Interviewer: The target is a TfoX family protein from Burkholderiales, or possibly one domain of it, with this sequence: MAADSRFADYCCELLASAGPCRAKRMFGGWGISVDGLTIAIVANLGGGEKLWLKADDENRRRFEEAGGERFTYEMQGVPRSMNYYTVPEEALESVQLMAPWARQALACALKAQSAKASRPRPATKSQAKPAKPATKRPAAPAPKAKASRKSAKG

The starting minibinder is: HLSVREKYDIMVAQLKKEDGSYSDEEARALVDEAYDDVAKELGGASVPRKEVMAFLYQFYLSIKNNN

In silico complex, binder last:
């Protein structure tokens, strides 16, 4: 377990041009956020602990053209990817060189936040499966496949 | 076999276990953010919720096991 925060703290310093960064542990790695929005992850995917910056379809080409590695992990022989990328090595040593990448990552996070805020909330989607508030304990119906009553009331 | 809600709750609980500074709301917001990122990667809001959550949960397990 990676309890050592030194690299994550250093990355927060590198990313400061995006705003005040905060690193919190996240599934054994670190999530780095500005105003509660994740802009980067520090995680070891098998090649050592690395910094991965948030991307989206509009800006991932910039990472790729700079030789950035995409956040990809093989599970059971199958590659799986997320929209996060490494940056050029030189940016890992300079706040000034990191700045355009950090600002791009924040822009991705802000854009994603804006898109979410403009979507209708899924209130009609039985919001929350009322797992919470209505004091109505929705017992999770266990599927009783045996009953053969073709009611997957599960 | 874990439901969507169970996968969600597991990830939220793990965050709070790993770092005591997470409030419940902060942990949920992070999982929601990750969910939305995965949904966008998979093709946007039309992707079934179960598929998005399964993908996110797989990445959670992968990251957890390597860190």
């Amino acid at each position: 377990m990676a309890a050592d925060s030194r690299f994550a703290d250093y990355c927060c310093e590198l990313l400061a041009s995006a705003g005040p960064c905060r690193a919190k542990r996240m599934f054994g790695g670190w999530g780095i956020s500005v105003d509660g929005l994740t802009i980067a992850i520090v995680a070891n995917l098998g090649g050592g602990e690395k910094l991965w910056l948030k991307a989206d379809d509009e800006n991932r080409r910039r990472f790729e053209e700079a030789g950035g590695e995409r956040f990809t992990y093989e599970m059971q022989g199958v590659p799986r990817s997320m929209n996060y990328y490494t940056v050029p090595e030189e940016a890992l040593e300079s706040v000034q060189l990191m700045a355009p990448w950090a600002r791009q990552a924040l822009a991705c996070a802000l854009k994603a936040q804006s898109a979410k805020a403009s979507r209708p909330r899924p209130a009609t989607k039985s919001q929350a499966k009322p797992a919470k508030p209505a004091t109505k304990r929705p017992a999770a119906p266990a599927p009783k496949a045996k009953a053969s009553r073709k009611s997957a009331k599960g | 076999h874990l439901s969507v809600r169970e996968k969600y709750d597991i990830m939220v609980a793990q965050l709070k276990k790993e770092d005591g500074s997470y409030s419940d709301e902060e942990a949920r917001a992070l999982v929601d953010e990750a969910y939305d990122d995965v949904a966008k990667e998979l093709g946007g809001a039309s992707v079934p919720r179960k598929e998005v959550m399964a993908f996110l949960y797989q990445f959670y397990l992968s990251i957890k096991n390597n860190n």

Where does it sit?

Designer: Across several target strands and loops. Binder helix 1 meets the loop around target F27, helix 2 reaches target T38, K54 and N83, and helix 3 lies against target F71, Y73 and M82. Every structure and outcome here is computed, with no experimental confirmation.

Interviewer: Does F55A weaken or strengthen predicted binding?

Designer: It strengthens it greatly, and this becomes the reference, our best design so far. In helix 3, F55 only grazes target S81 and M82. With alanine the pose shifts: its backbone hydrogen-bonds to target Y73, binder Q58 also meets Y73, and binder N66 reaches target N44. Removing the ring plausibly lets the helix settle better.

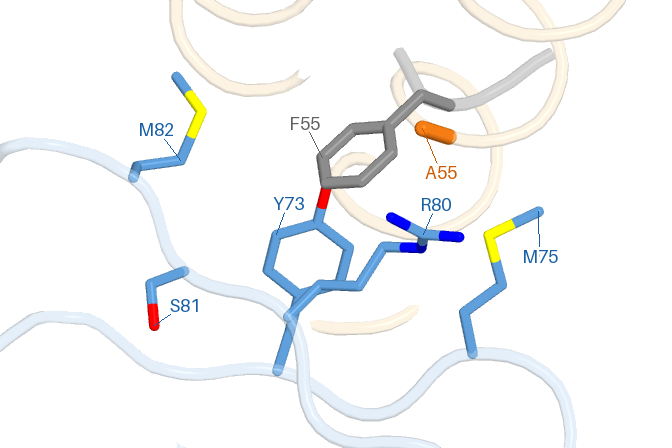
F55A, with the old side chain gray, the new one orange, and target Y73, S81 and M82 among the residues in blue. Only one of the repeated predictions is pictured each time, with dashes for its possible hydrogen bonds; the description keeps to bonds found in a majority of the models.

Interviewer: After Y8F, how well does it bind?

Designer: Probably less well, so the reference stays. Y8, in helix 1, has no steady partner, while phenylalanine touches target Q127. Binder D32 gains a salt bridge to target K116, but binder A55 and Q58 lose target Y73, which may matter more.

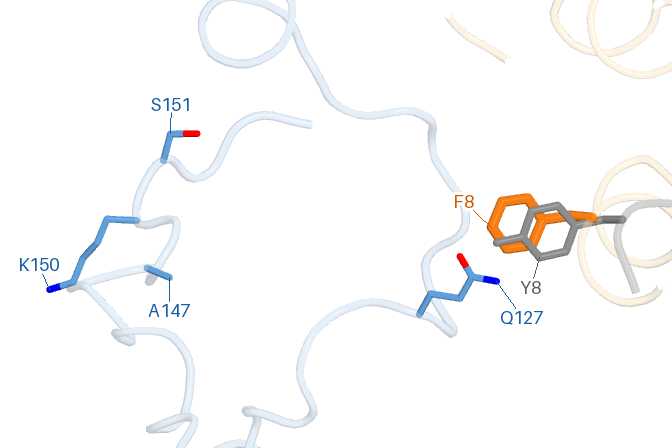
Y8F with target Q127, A147, K150 and S151.

Interviewer: Describe the binding consequence of K17E+D37E+E41A.

Designer: Decline, predicted to be large. Binder position 17 has no steady contact either way, and 37 keeps its salt bridge to target K54. Alanine at 41, in helix 2, gives up a salt bridge to target R70 and hydrogen bonds to N83. Helix 3 also loses packing against target Y73 and L45. This round cannot assign blame to one substitution.

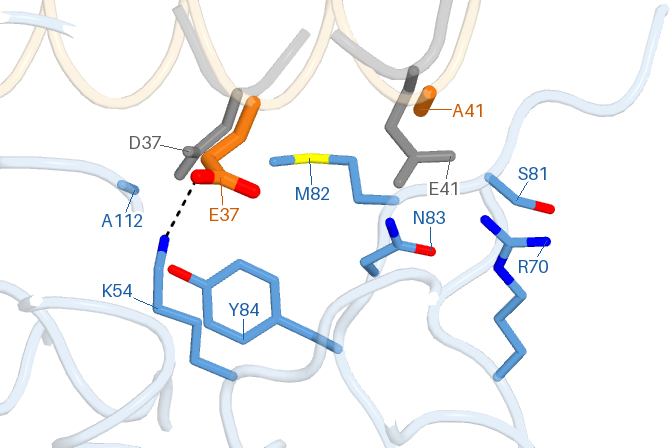
E41A and D37E with target K54, R70, M82 and N83.

Interviewer: Say we introduce K40R+L42V+Q58Y. Gain, loss, or no real change?

Designer: A predicted gain, and all three enter the reference. In helix 2, R40 sits near the like-charged target K54, while V42, like the leucine, only brushes target R80. In helix 3, Y58 keeps glutamine's contacts with target Y73 and M75 and adds Q76. Its broad ring is a plausible contributor, though the substitutions come together.

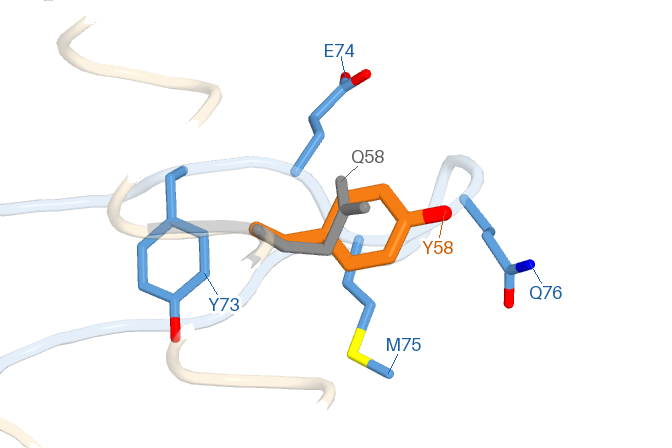
Q58Y with target Y73, E74, M75 and Q76.

Interviewer: Does Y58K weaken or strengthen binding?

Designer: It weakens predicted binding sharply. Lysine retains target M75 but loses Y73 and Q76, and binder F59 leaves target I41. A flexible, charged chain seems a poor replacement for a flat ring on this patch.

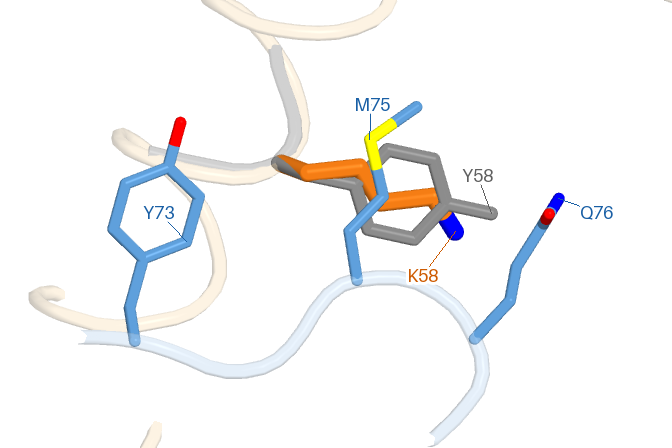
Y58K with target Y73, M75 and Q76, the old binder overlaid on the new pose.

Interviewer: How well does it bind after F59M?

Designer: Probably about as well, so F59 stays. Methionine holds this helix 3 position against target F71, Y73 and M82, though not I41. Binder E41 and S62 shed some contacts, while binder N66 gains a backbone hydrogen bond to target N44. The hydrophobic patch apparently accepts a nonaromatic partner.

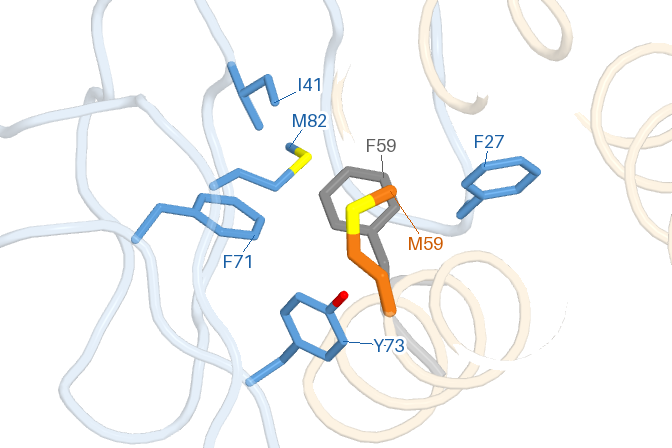
F59M with target I41, F71, Y73 and M82.

Interviewer: A verdict on M11D?

Designer: Decline, and a steep one in the prediction. M11, in helix 1, rests against target F27; with aspartate, the binder cannot be placed reliably. Putting a charge where a hydrophobic chain covers that ring is likely costly.

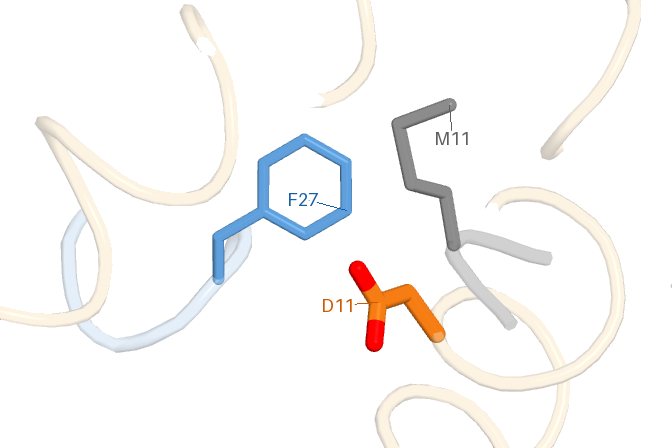
M11D with target F27, the variant overlaid on the earlier pose.

Interviewer: Suppose it carries N67M. Gain, loss, or no real change?

Designer: A predicted loss. The binder's terminal asparagine touches target G28 and N44 and hydrogen-bonds to the N44 backbone. Methionine keeps only G28, and the pose shifts. Its side chain cannot donate a hydrogen bond, which may explain the cost.

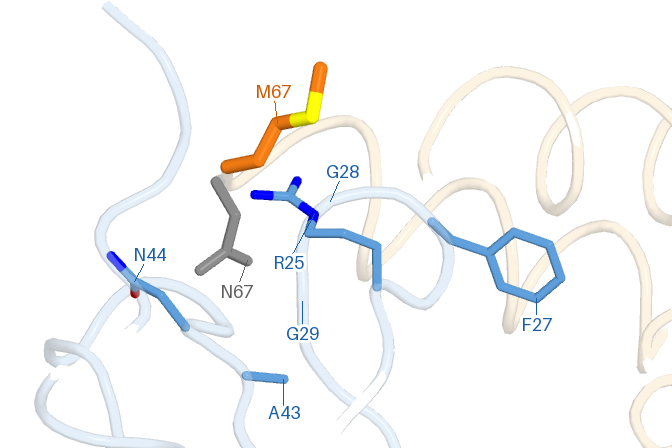
N67M with target G28, G29, A43 and N44.

Interviewer: Is binding weaker or stronger with E33Y+A54M+F59I?

Designer: Much weaker, as modelled. In helix 2, Y33 keeps the hydrogen bond to the target T38 backbone and adds packing with L37 and K54, but loses the bond to T38's side chain. Binder M54 meets target M75 more fully, I59 misses target I41, and A55 loses its bond to target Y73. The added packing apparently fails to compensate, but no single cause is isolated.

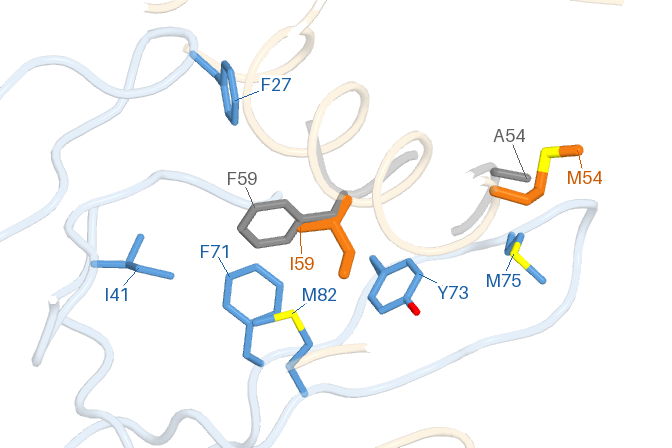
F59I and A54M with target I41, F71, Y73, M75 and M82.

Interviewer: After L30F+V42L+Y58W, how well does it bind?

Designer: Probably about as well, leaving the reference unchanged. In helix 2, F30 keeps target M26 and adds F27, and L42 leans on target R80. Binder W58 covers the same target residues as tyrosine, suggesting either ring serves. Extra contacts need not improve a design.

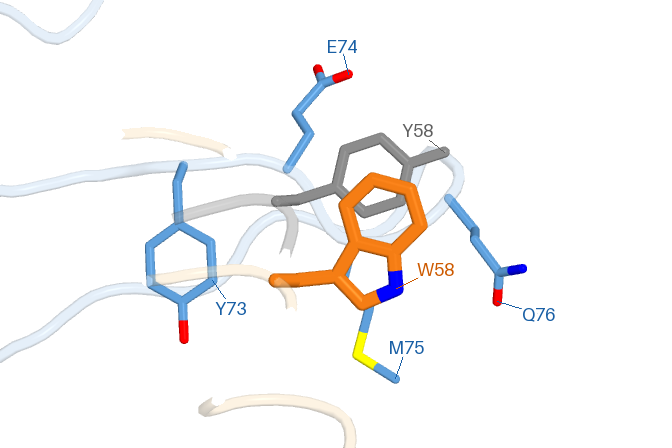
Y58W with target Y73, E74, M75 and Q76.

Interviewer: Sum up E18W+D19Y+D36W.

Designer: Decline, a large predicted one, with no dependable pose. In the reference, E18 at the end of helix 1 hydrogen-bonds to the target backbone at M26, F27 and G28, and loop residue D19 to that of target R25. Binder D36 only skims target K116. Bulky rings may disrupt that backbone recognition, though their separate effects are unknown.

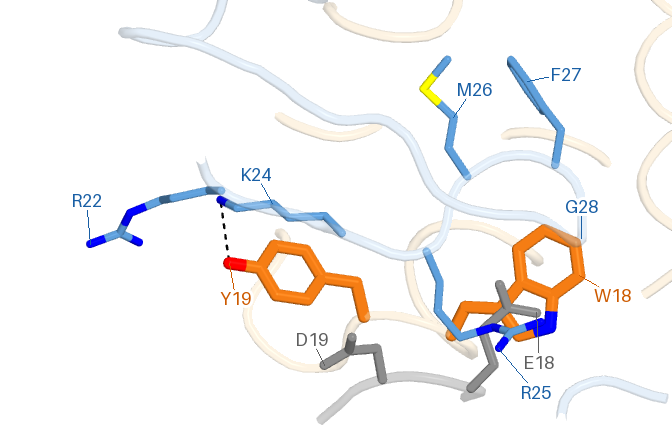
E18W and D19Y with target R25, M26, F27 and G28.

Interviewer: Say we put in D32N. Gain, loss, or no real change?

Designer: No real change is predicted, so D32 stays. It lies on helix 2, hardly reaching target K116, and asparagine has no steady partner. The charge seems dispensable here.

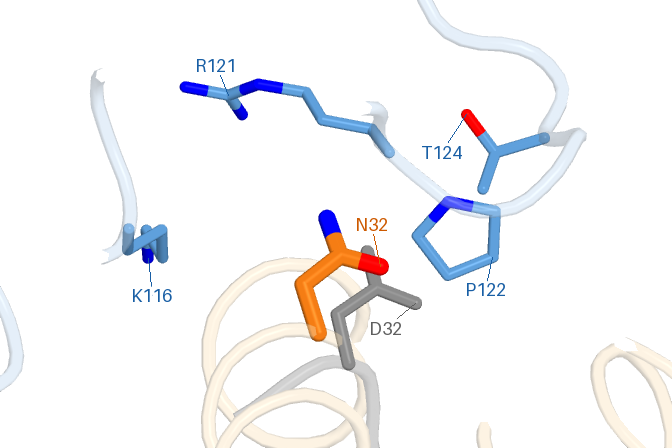
D32N with target K116, R121, P122 and T124.

Interviewer: Does I63M weaken or strengthen binding?

Designer: Neither; the prediction is steady, and I63 remains. From helix 3, isoleucine touches target F27 and F71. Methionine keeps both and extends to M26 and A43, so either hydrophobic shape appears adequate.

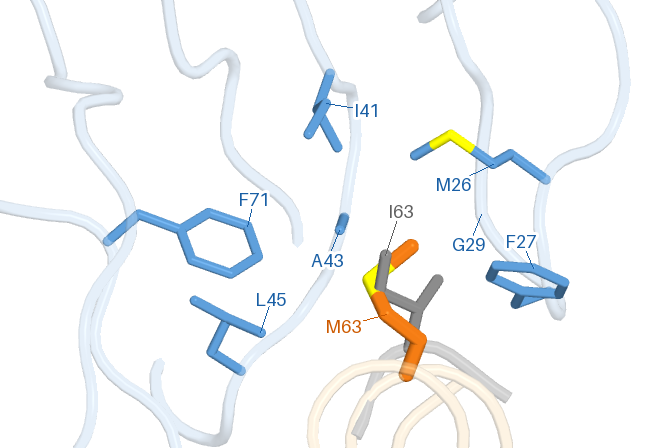
I63M with target M26, F27, A43 and F71.

Interviewer: How well does it bind with E41V+A55H+K64L?

Designer: Probably much as before, so none is kept. Binder V41 touches target N83 but gives up glutamate's polar bonds. H55 trades the backbone bond to target Y73 for packing against M75 and R80. L64, in helix 3, retains its backbone bond to target F27 and adds packing there. Gains and losses may cancel.

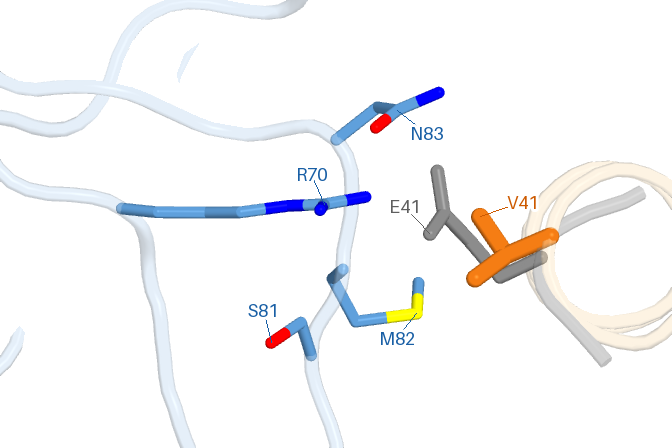
E41V with target R70, S81, M82 and N83.

Interviewer: The consequence of E18D+E41V+S62T?

Designer: None, by prediction, and the reference holds. Binder D18 still hydrogen-bonds to the target backbone at F27 and G28, suggesting a shorter acid suffices. V41 rests on target M82 without glutamate's polar bonds, and T62, in helix 3, meets target Y73 as serine does.

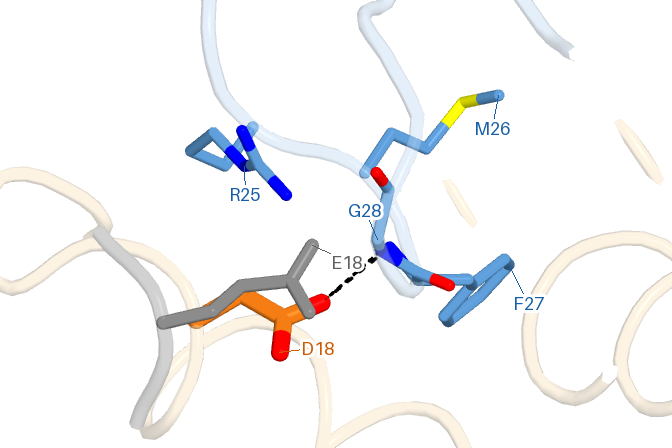
E18D with target R25, M26, F27 and G28.

Interviewer: Suppose we make E18K+S21M+E33N. Gain, loss, or no real change?

Designer: A large predicted loss. Binder K18 has no steady hold on the target loop, and N33 leaves target T38 for a hydrogen bond to K116. Binder loop position 21 grazes target K24 either way. Binder D19 also loses its bond to target R25, and E26 its salt bridge to target K24. Two polar anchors go together, so either could be responsible.

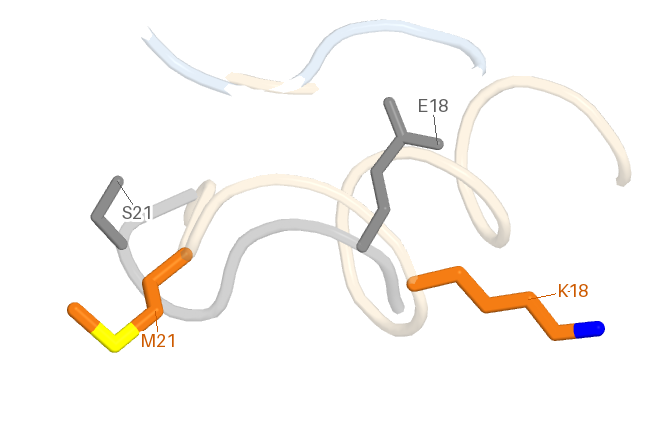
E18K and S21M, the old binder overlaid on the new pose, with no target residue drawn.

Interviewer: Does E18V+S21Q+S62V weaken or strengthen binding?

Designer: It weakens modelled binding. Binder V18 loses the target loop, while V62 still meets target Y73. Binder D19 switches to the target F27 and G28 backbone, and Q21 takes over its bond to target R25. That rearrangement may partly cover for the missing acid, although binder E41 also loosens its hold on target N83.

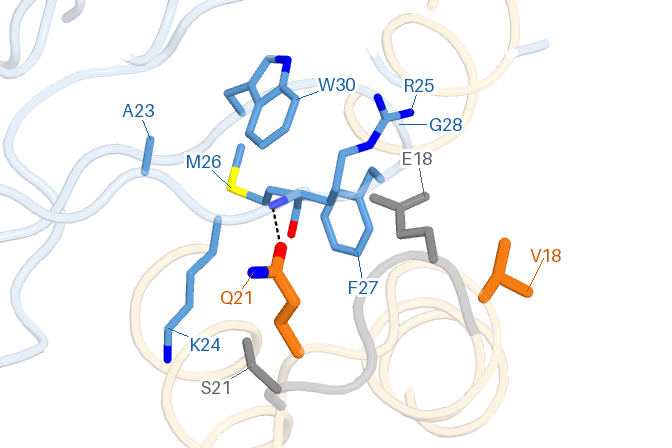
E18V and S21Q with target K24, R25, M26, F27 and G28.

Interviewer: After E18I+N66F+N67D, how well does it bind?

Designer: Far less well, the prediction suggests. Binder I18 touches target R25 and F27 without glutamate's hydrogen bonds. F66, ending helix 3, adds target G46 to N44 and L45, but D67 loses target G28 and N44, and binder K64 loses its backbone bond to target F27. The lost hydrogen bonds plausibly share the blame.

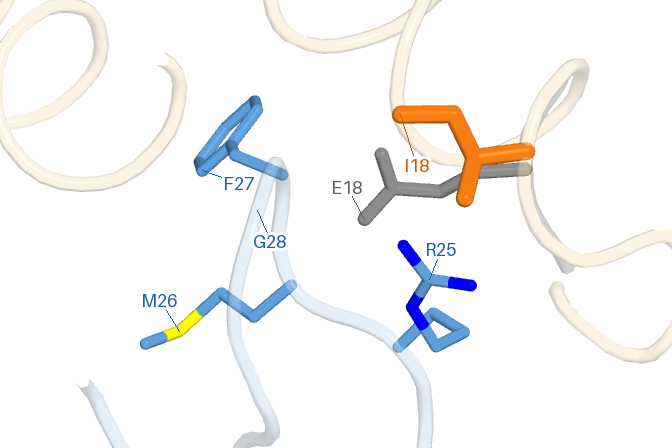
E18I with target R25, M26, F27 and G28.

Interviewer: A verdict on the effect of E41A alone?

Designer: None to speak of in predicted binding, so E41 stays. Alanine gives up the bonds to target R70 and N83, but also removes a negative charge near target D57, and binder D37 gains a hydrogen bond to target Y84. This suggests E41A alone does not explain the K17E+D37E+E41A round, although the reference differs.

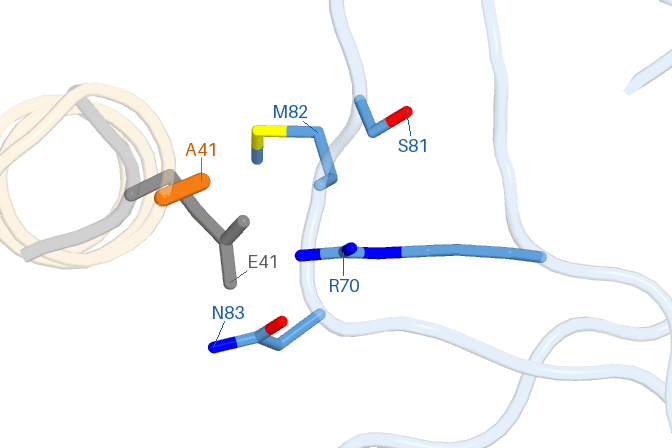
E41A with target R70, S81, M82 and N83.

Interviewer: Which design comes out best?

Designer: The one carrying F55A+K40R+L42V+Q58Y, predicted to bind far better than the start, with a confidently modelled interface: HLSVREKYDIMVAQLKKEDGSYSDEEARALVDEAYDDVAREVGGASVPRKEVMAALYYFYLSIKNNN

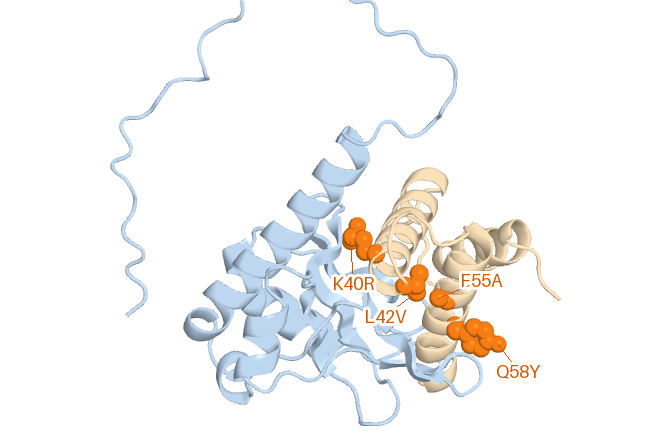
The final complex, with the target pale blue, the binder pale orange and the substituted side chains as orange spheres.

Interviewer: What does this target want from a binder?

Designer: The predictions favor hydrophobic cover for target F27, notably from binder M11, and an acid at binder 18 to hydrogen-bond with that loop's backbone. Along helix 3, they favor alanine over phenylalanine at 55, tyrosine or tryptophan at 58, phenylalanine or methionine at 59, and isoleucine or methionine at 63. Asparagine at binder 67 suits the target N44 backbone. Binder E33 against target T38 also looks worth keeping, though it only changes alongside other substitutions. Binder positions 32 and 41 are more forgiving.

They disfavor aspartate at binder 11, lysine at 58, methionine at 67, phenylalanine at 8, and every tested combination that removes the acid at 18. Added packing alone is no assurance of better predicted binding.